Client: The target is a rhodanese domain-containing protein from Bacteria, and the binder is an 83-residue minibinder.
Target sequence: MHGIVYQISTSPIDCDDYIGIDTVSEGDMAGFDYLYDTEESERSELIHDLVERILPKGMFTLDTDNETLVYQGGFEAWRKSYLDLIRTKTEAIDEDNIMEWIGPAYQLQKTIVNPLESPDYFVLESDSYGTAERSRELMLLVSKLEAGAKLYIGEILGYHA
Starting binder sequence: GFEVTDRKIKLLFDGVIEQEDLVADYQANGGSKEALAEMIYEVNHLIAKSEKYLKYANRLEASMVRHALGKSEVLLEKLEALQ
Every structure and every outcome discussed here is computed by a model, not measured at the bench. The starting design is the first incumbent, and each variant is compared with the incumbent of its moment. The first variant carries R7Q in the binder's first helix and E42Q in its second. How does it do?

Consultant: It comes out behind in the prediction, so the incumbent stays. In the incumbent, the binder's Arg7 lies against the target's Asp28 and Met29, while the side chain of its Glu42 hydrogen-bonds to the backbone of the target's Met1. With both glutamines in place, the model no longer settles on a reliable interface. Each mutation removes a charge, which may matter at one site or both, but this pair can't say which.

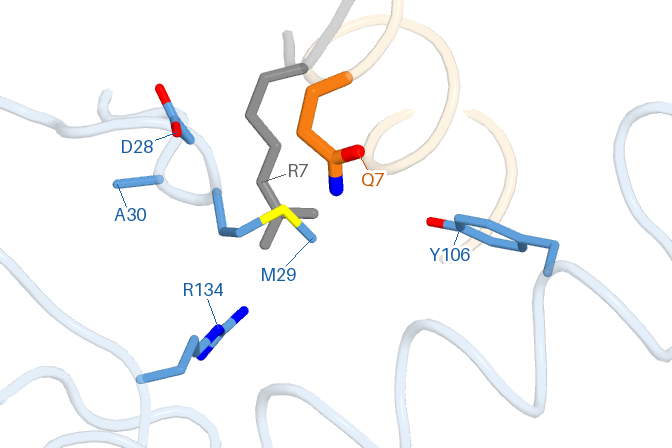
R7Q with the target's Asp28, Met29, Ala30, Tyr106 and Arg134; the old side chain is gray, the new one orange and the target's residues blue. Throughout, dashed lines are the polar contacts of just the one model drawn; the text goes by what most predictions agree on, which may be fewer bonds.

Client: Next, D14N in the first helix with E42K in the second. What changes?

Consultant: This variant is expected to hurt, and neither mutation is kept. The binder's Asp14 hydrogen-bonds to the target's Tyr106, packs against it, and forms a salt bridge with the target's Lys110. Asn14 is nearly the same size but uncharged, so it cannot form that salt bridge, a likely part of the loss. E42K also reverses the charge beside the target's Met1, so the blame stays shared. The model gives no dependable placement for either new side chain.

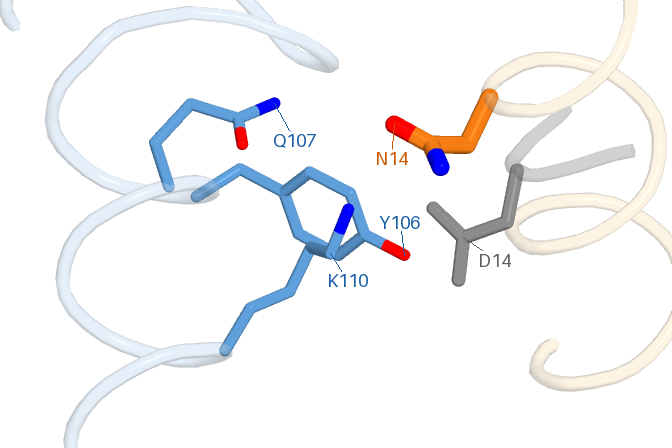
D14N with the target's Tyr106, Gln107 and Lys110.

Client: What about S32T, in a loop of the binder, together with H45Y in the second helix?

Consultant: Predicted affinity increases by a large margin, and both mutations are carried forward in a new incumbent. His45 hydrogen-bonds to the target's Asp33 and packs on its His160. Tyr45 keeps both contacts and also packs on the target's Asp33 and Ala161. Its larger aromatic side chain plausibly covers more of this patch. Nearby, the binder's Tyr41 and Glu42 now pack on His160 too. Residue 32 has no steady contact with the target before or after, so the contacts point to Tyr45, although no variant tests it alone.

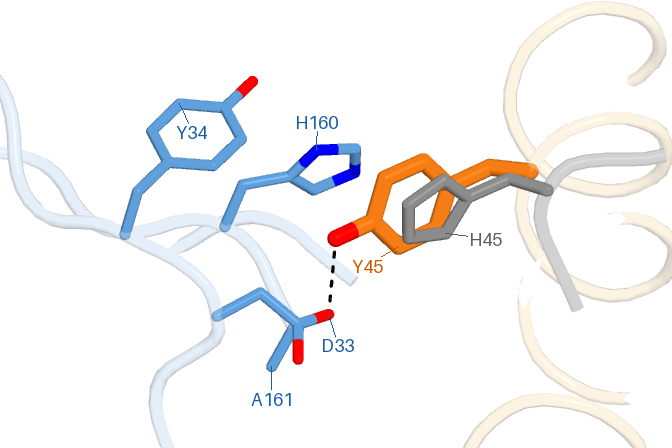
H45Y with the target's Asp33, Tyr34, His160 and Ala161.

Client: Onto that incumbent go E18Q in the first helix and E42N in the second. Is the pair an improvement?

Consultant: No, predicted affinity decreases sharply, and the incumbent stands. Gln18 actually gains something, packing on the target's Met1, which Glu18 only grazes. The losses are at position 42. Glu42 hydrogen-bonds to the backbone of Met1 and to the target's His2 and His160, and Asn42 keeps only the bond to His2. Asparagine is shorter and uncharged, which probably leaves it unable to replace glutamate here.

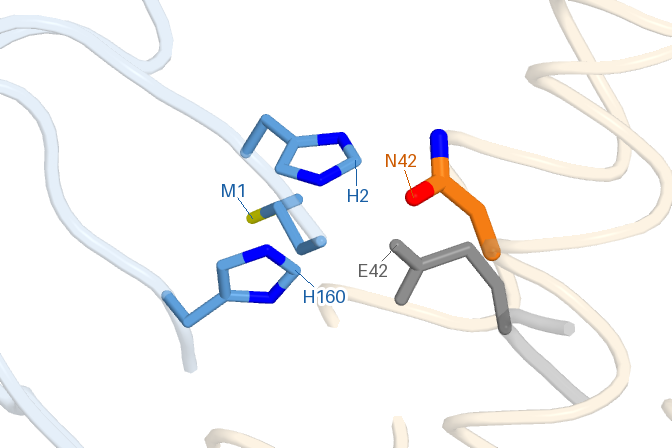
E42N with the target's Met1, His2 and His160.

Client: Now two neighbours in the first helix, I17F and E18V. Does the variant move the prediction?

Consultant: Hardly at all: the pair is predicted to be tolerated, level with the incumbent, and it isn't adopted. Phe17 packs on the target's Ile102, where Ile17 makes only slight contact. Val18 touches the target's Met1 as lightly as Glu18 does. Elsewhere, the binder's Glu42 packs on Met1 and its Tyr45 gains a hydrogen bond to the target's His160, while Tyr41 loses its packing there. The contacts don't explain why these gains bring no predicted benefit.

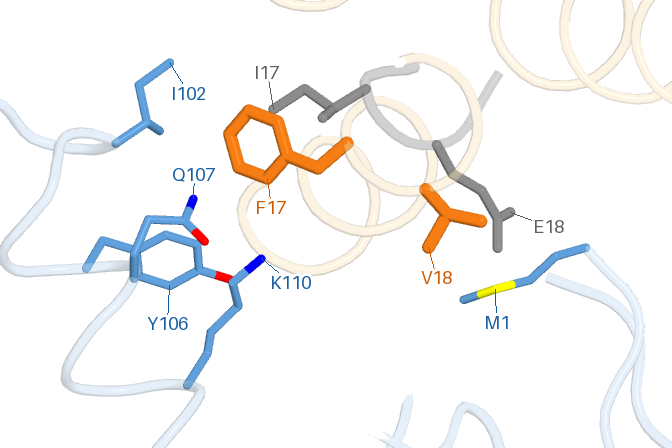
I17F and E18V with the target's Met1, Ile102, Tyr106, Gln107 and Lys110.

Client: D14N comes back, this time with Y45S. Where does that land?

Consultant: Far behind the incumbent in the prediction, so neither mutation is retained. Asp14 holds the target's Tyr106 and Lys110, with a salt bridge to the lysine. Tyr45 hydrogen-bonds to the target's Asp33 and packs on Asp33, His160 and Ala161. Serine is small and has no ring, so it probably can't fill tyrosine's place. With both anchors altered at once, the model finds no convincing interface, and the damage can't be divided between them.

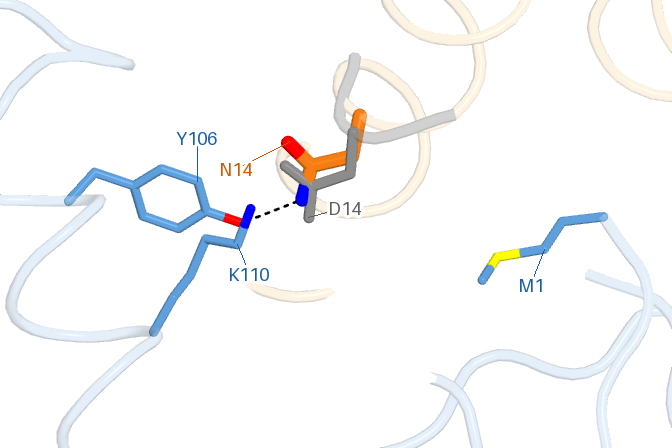
D14N with the target's Met1, Tyr106 and Lys110.

Client: And F13R in the first helix, paired with Y45E in the second?

Consultant: The variant is predicted to be severely damaging, and the incumbent is unchanged. The binder's Phe13 packs on the target's Trp101 and Ile102, a largely hydrophobic surface. Arginine brings a positive charge to it, which is likely a poor match. Y45E removes the tyrosine that covers the target's Asp33, His160 and Ala161. The interface can't be modelled with any certainty afterwards, and the two effects remain tangled.

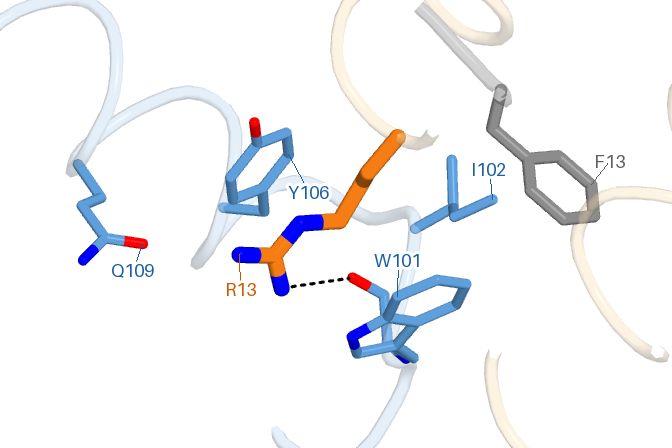
F13R with the target's Trp101, Ile102, Tyr106 and Gln109.

Client: Consider D6F, near the start of the first helix, with E42H in the second.

Consultant: Predicted affinity is lower, and the incumbent holds. Asp6 hydrogen-bonds to the target's Trp101, but Phe6 finds no lasting contact. His42 still hydrogen-bonds to the target's His2 and packs on it, yet loses the bonds to Met1's backbone and to His160. There are gains: the binder's Leu11 packs on the target's Gly31, and Lys49 hydrogen-bonds to the backbone of Ala161. Against them, Lys10, Asp14 and Tyr45 each give up some packing. Phenylalanine can't hydrogen-bond through its side chain, which may account for part of the drop.

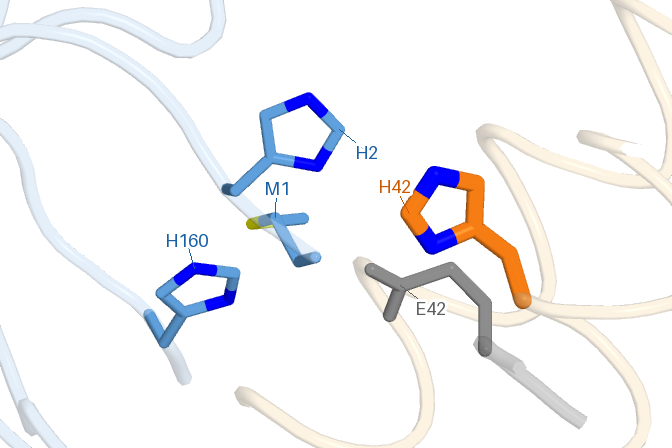
E42H with the target's Met1, His2 and His160.

Client: Two adjacent mutations in the first helix now: F13I and D14M. What is the verdict?

Consultant: They are expected to hurt, and the incumbent keeps Phe13 and Asp14. Ile13 still packs on the target's Ile102 but drops Trp101. Met14 packs on Ile102, Tyr106 and Lys110, yet the hydrogen bond to Tyr106 and the salt bridge to Lys110 are gone. So packing at position 14 survives while the polar contacts don't, which suggests that aspartate's charge matters. The lost aromatic ring at position 13 could contribute as well.

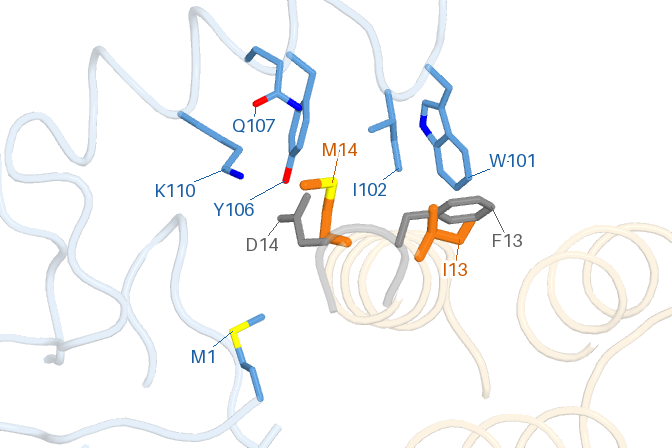
F13I and D14M with the target's Met1, Trp101, Ile102, Tyr106, Gln107 and Lys110.

Client: How about R7A with L11F, both in the first helix?

Consultant: This one comes out behind in the prediction, and neither mutation stays. In the incumbent, Arg7's side chain hydrogen-bonds to the backbone of the target's Gly27, Asp28, Met29 and Ala30, and packs on Asp28 and Met29. Ala7 is probably too short to make any of those contacts. Phe11 does pack on the target's Ala30 and Gly31, where Leu11 makes only light contact with Gly31 and Tyr106. That gain doesn't rescue the pair.

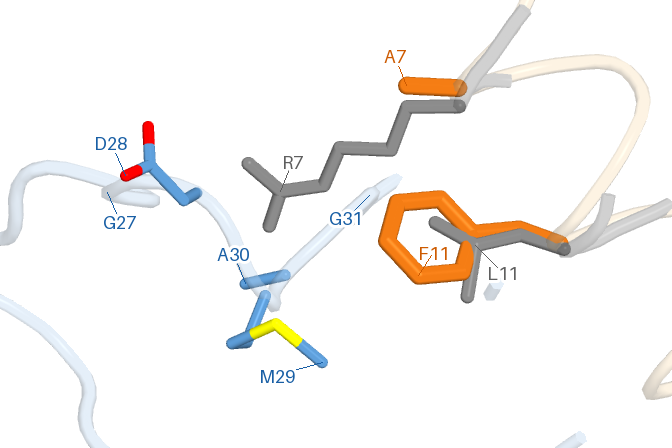
R7A and L11F with the target's Gly27, Asp28, Met29, Ala30 and Gly31.

Client: Then L11N and F13P, again in the first helix?

Consultant: Predicted affinity drops steeply, so both are left out. Proline fits poorly within a helix, and F13P may disturb the very segment that carries much of the interface. It also removes the ring that packs on the target's Trp101 and Ile102. L11N replaces a hydrophobic side chain with a polar one. The model offers no trustworthy bound arrangement, so their separate costs are unknown.

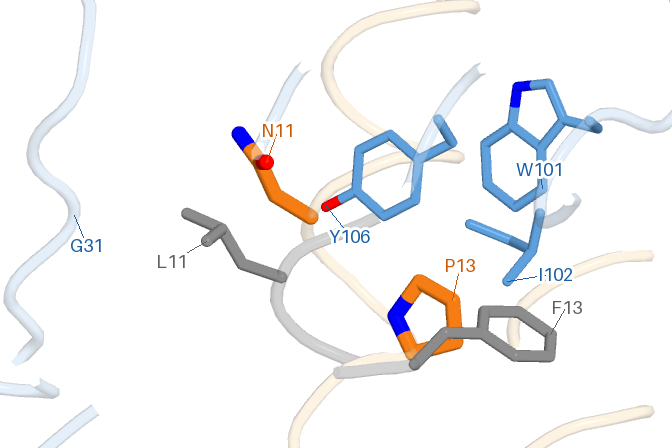
L11N and F13P, laid onto the earlier design's pose, with the target's Gly31, Trp101, Ile102 and Tyr106.

Client: Two charge reversals in the first helix: R7E and K10E. What does the model make of them?

Consultant: The pair is predicted to be strongly advantageous, and both glutamates enter a new incumbent. On paper much is given up: Arg7's hydrogen bonds to the target's backbone, and Lys10's packing on Trp101, Ile102 and Tyr106. Glu7 packs only on the target's Ala30, and residue 10 now hydrogen-bonds to Tyr106 through its own backbone. But the whole pose shifts, and the binder's Leu11 now packs on the target's Gly31, Phe32 and Ala161. That added hydrophobic contact may help, though the contacts don't fully explain so large a gain, and neither glutamate is tested alone.

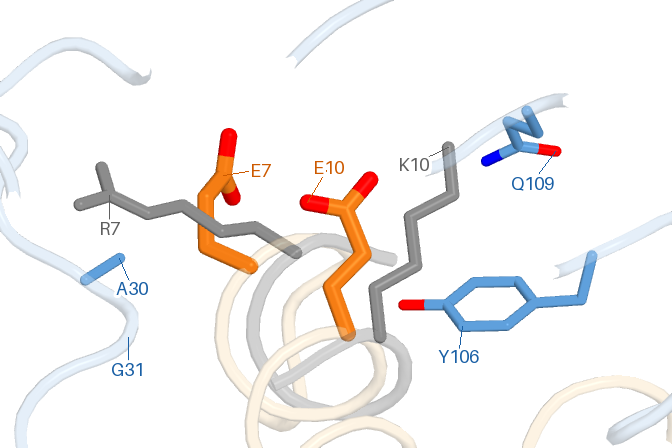
R7E and K10E, with the old binder laid onto the new pose, and the target's Ala30, Gly31, Tyr106 and Gln109.

Client: On this new incumbent, E42S and K49E, both in the second helix?

Consultant: Predicted affinity is far lower, and the incumbent remains. Lys49 forms a salt bridge with the target's Asp33, and K49E sets a negative charge where a positive one was, so repulsion is likely. Glu42, which hydrogen-bonds to Met1's backbone and to His160 on the target, becomes a short serine. No interface is predicted with assurance, and the pair doesn't separate the two losses.

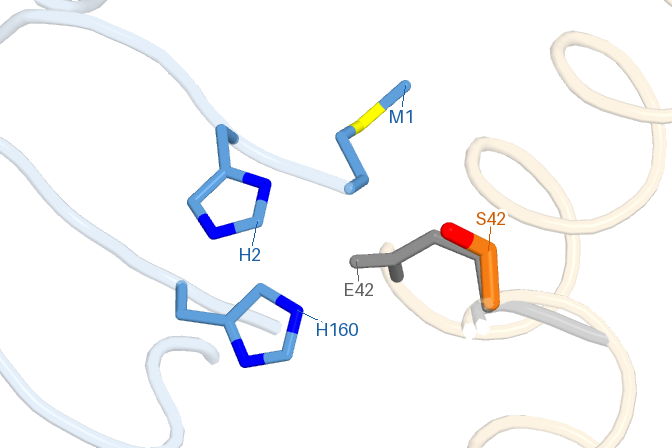
E42S, laid onto the earlier design's pose, with the target's Met1, His2 and His160.

Client: What if position 42 keeps its negative charge, as E42D, alongside E18R in the first helix?

Consultant: The variant still falls behind in the prediction, and neither mutation is taken up. Arg18 packs on the target's Met1, just as Glu18 does. Asp42, however, has no stable contact with the target, and the binder's Tyr45 loses its packing on Ala161. Aspartate has the same charge as glutamate but a shorter side chain, so reach probably matters at position 42 as well as charge.

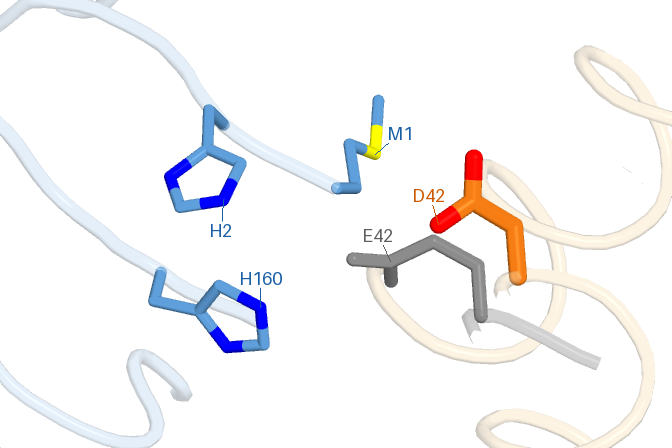
E42D with the target's Met1, His2 and His160.

Client: And F13Y in the first helix with E38D in the second?

Consultant: It is predicted to be badly damaging, and the incumbent is kept. Tyr13 still packs on the target's Ile102 and Tyr106 but loses Trp101. Residue 38 has no steady target contact in either version. Other binder contacts go too: Asp14's packing on Lys110, Val16's on Ile102, and Ser63's hydrogen bond to Trp101. Tyrosine keeps the ring but adds a polar hydroxyl, which may suit this hydrophobic spot poorly.

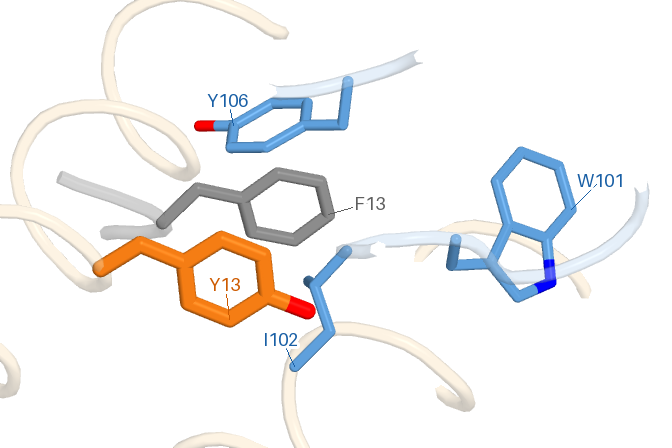
F13Y with the target's Trp101, Ile102 and Tyr106.

Client: Which design ends up as the overall best?

Consultant: The one carrying S32T, H45Y, R7E and K10E, predicted to be far better than the start.
Final binder sequence: GFEVTDEKIELLFDGVIEQEDLVADYQANGGTKEALAEMIYEVNYLIAKSEKYLKYANRLEASMVRHALGKSEVLLEKLEALQ

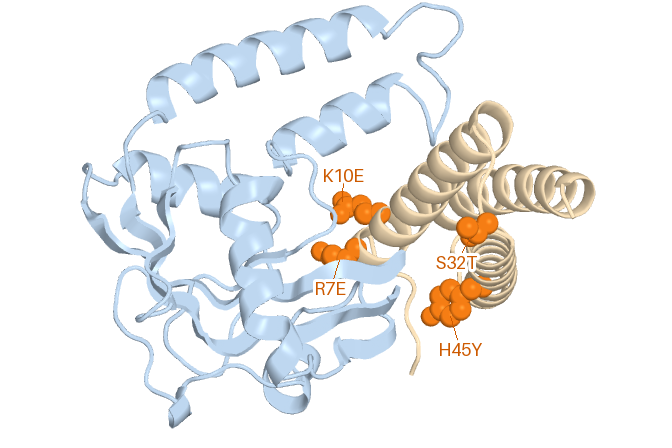
The whole final complex, with the target pale blue, the binder pale orange and the side chains that differ from the start as orange spheres.

Client: So what does this target want from a binder?

Consultant: The predictions favor a few well-matched positions. Position 13 wants phenylalanine against the target's Trp101 and Ile102: arginine, isoleucine, proline and tyrosine all sit in losing variants. Position 14 wants aspartate for Tyr106 and Lys110, since asparagine and methionine lose the salt bridge.

In the second helix, position 42 wants glutamate, both charged and long enough to reach Met1 and His160. All six replacements tried there fall behind, though always with a partner mutation. Position 45 favors tyrosine over Asp33, His160 and Ala161, and position 49 a lysine facing Asp33.

Position 7 is subtler. Glutamine and alanine appear in losing pairs, yet glutamate wins alongside K10E, so arginine isn't essential. Leucine at position 11 is worth keeping, while positions 17 and 18 look more forgiving. The third helix also contacts Trp101 and Ile102, but no mutation tests it.

What to avoid is charge or proline at position 13, a negative charge at position 49, and trading a charged anchor for a neutral look-alike. Most of these mutations came in pairs, so single changes would be the clearest next test.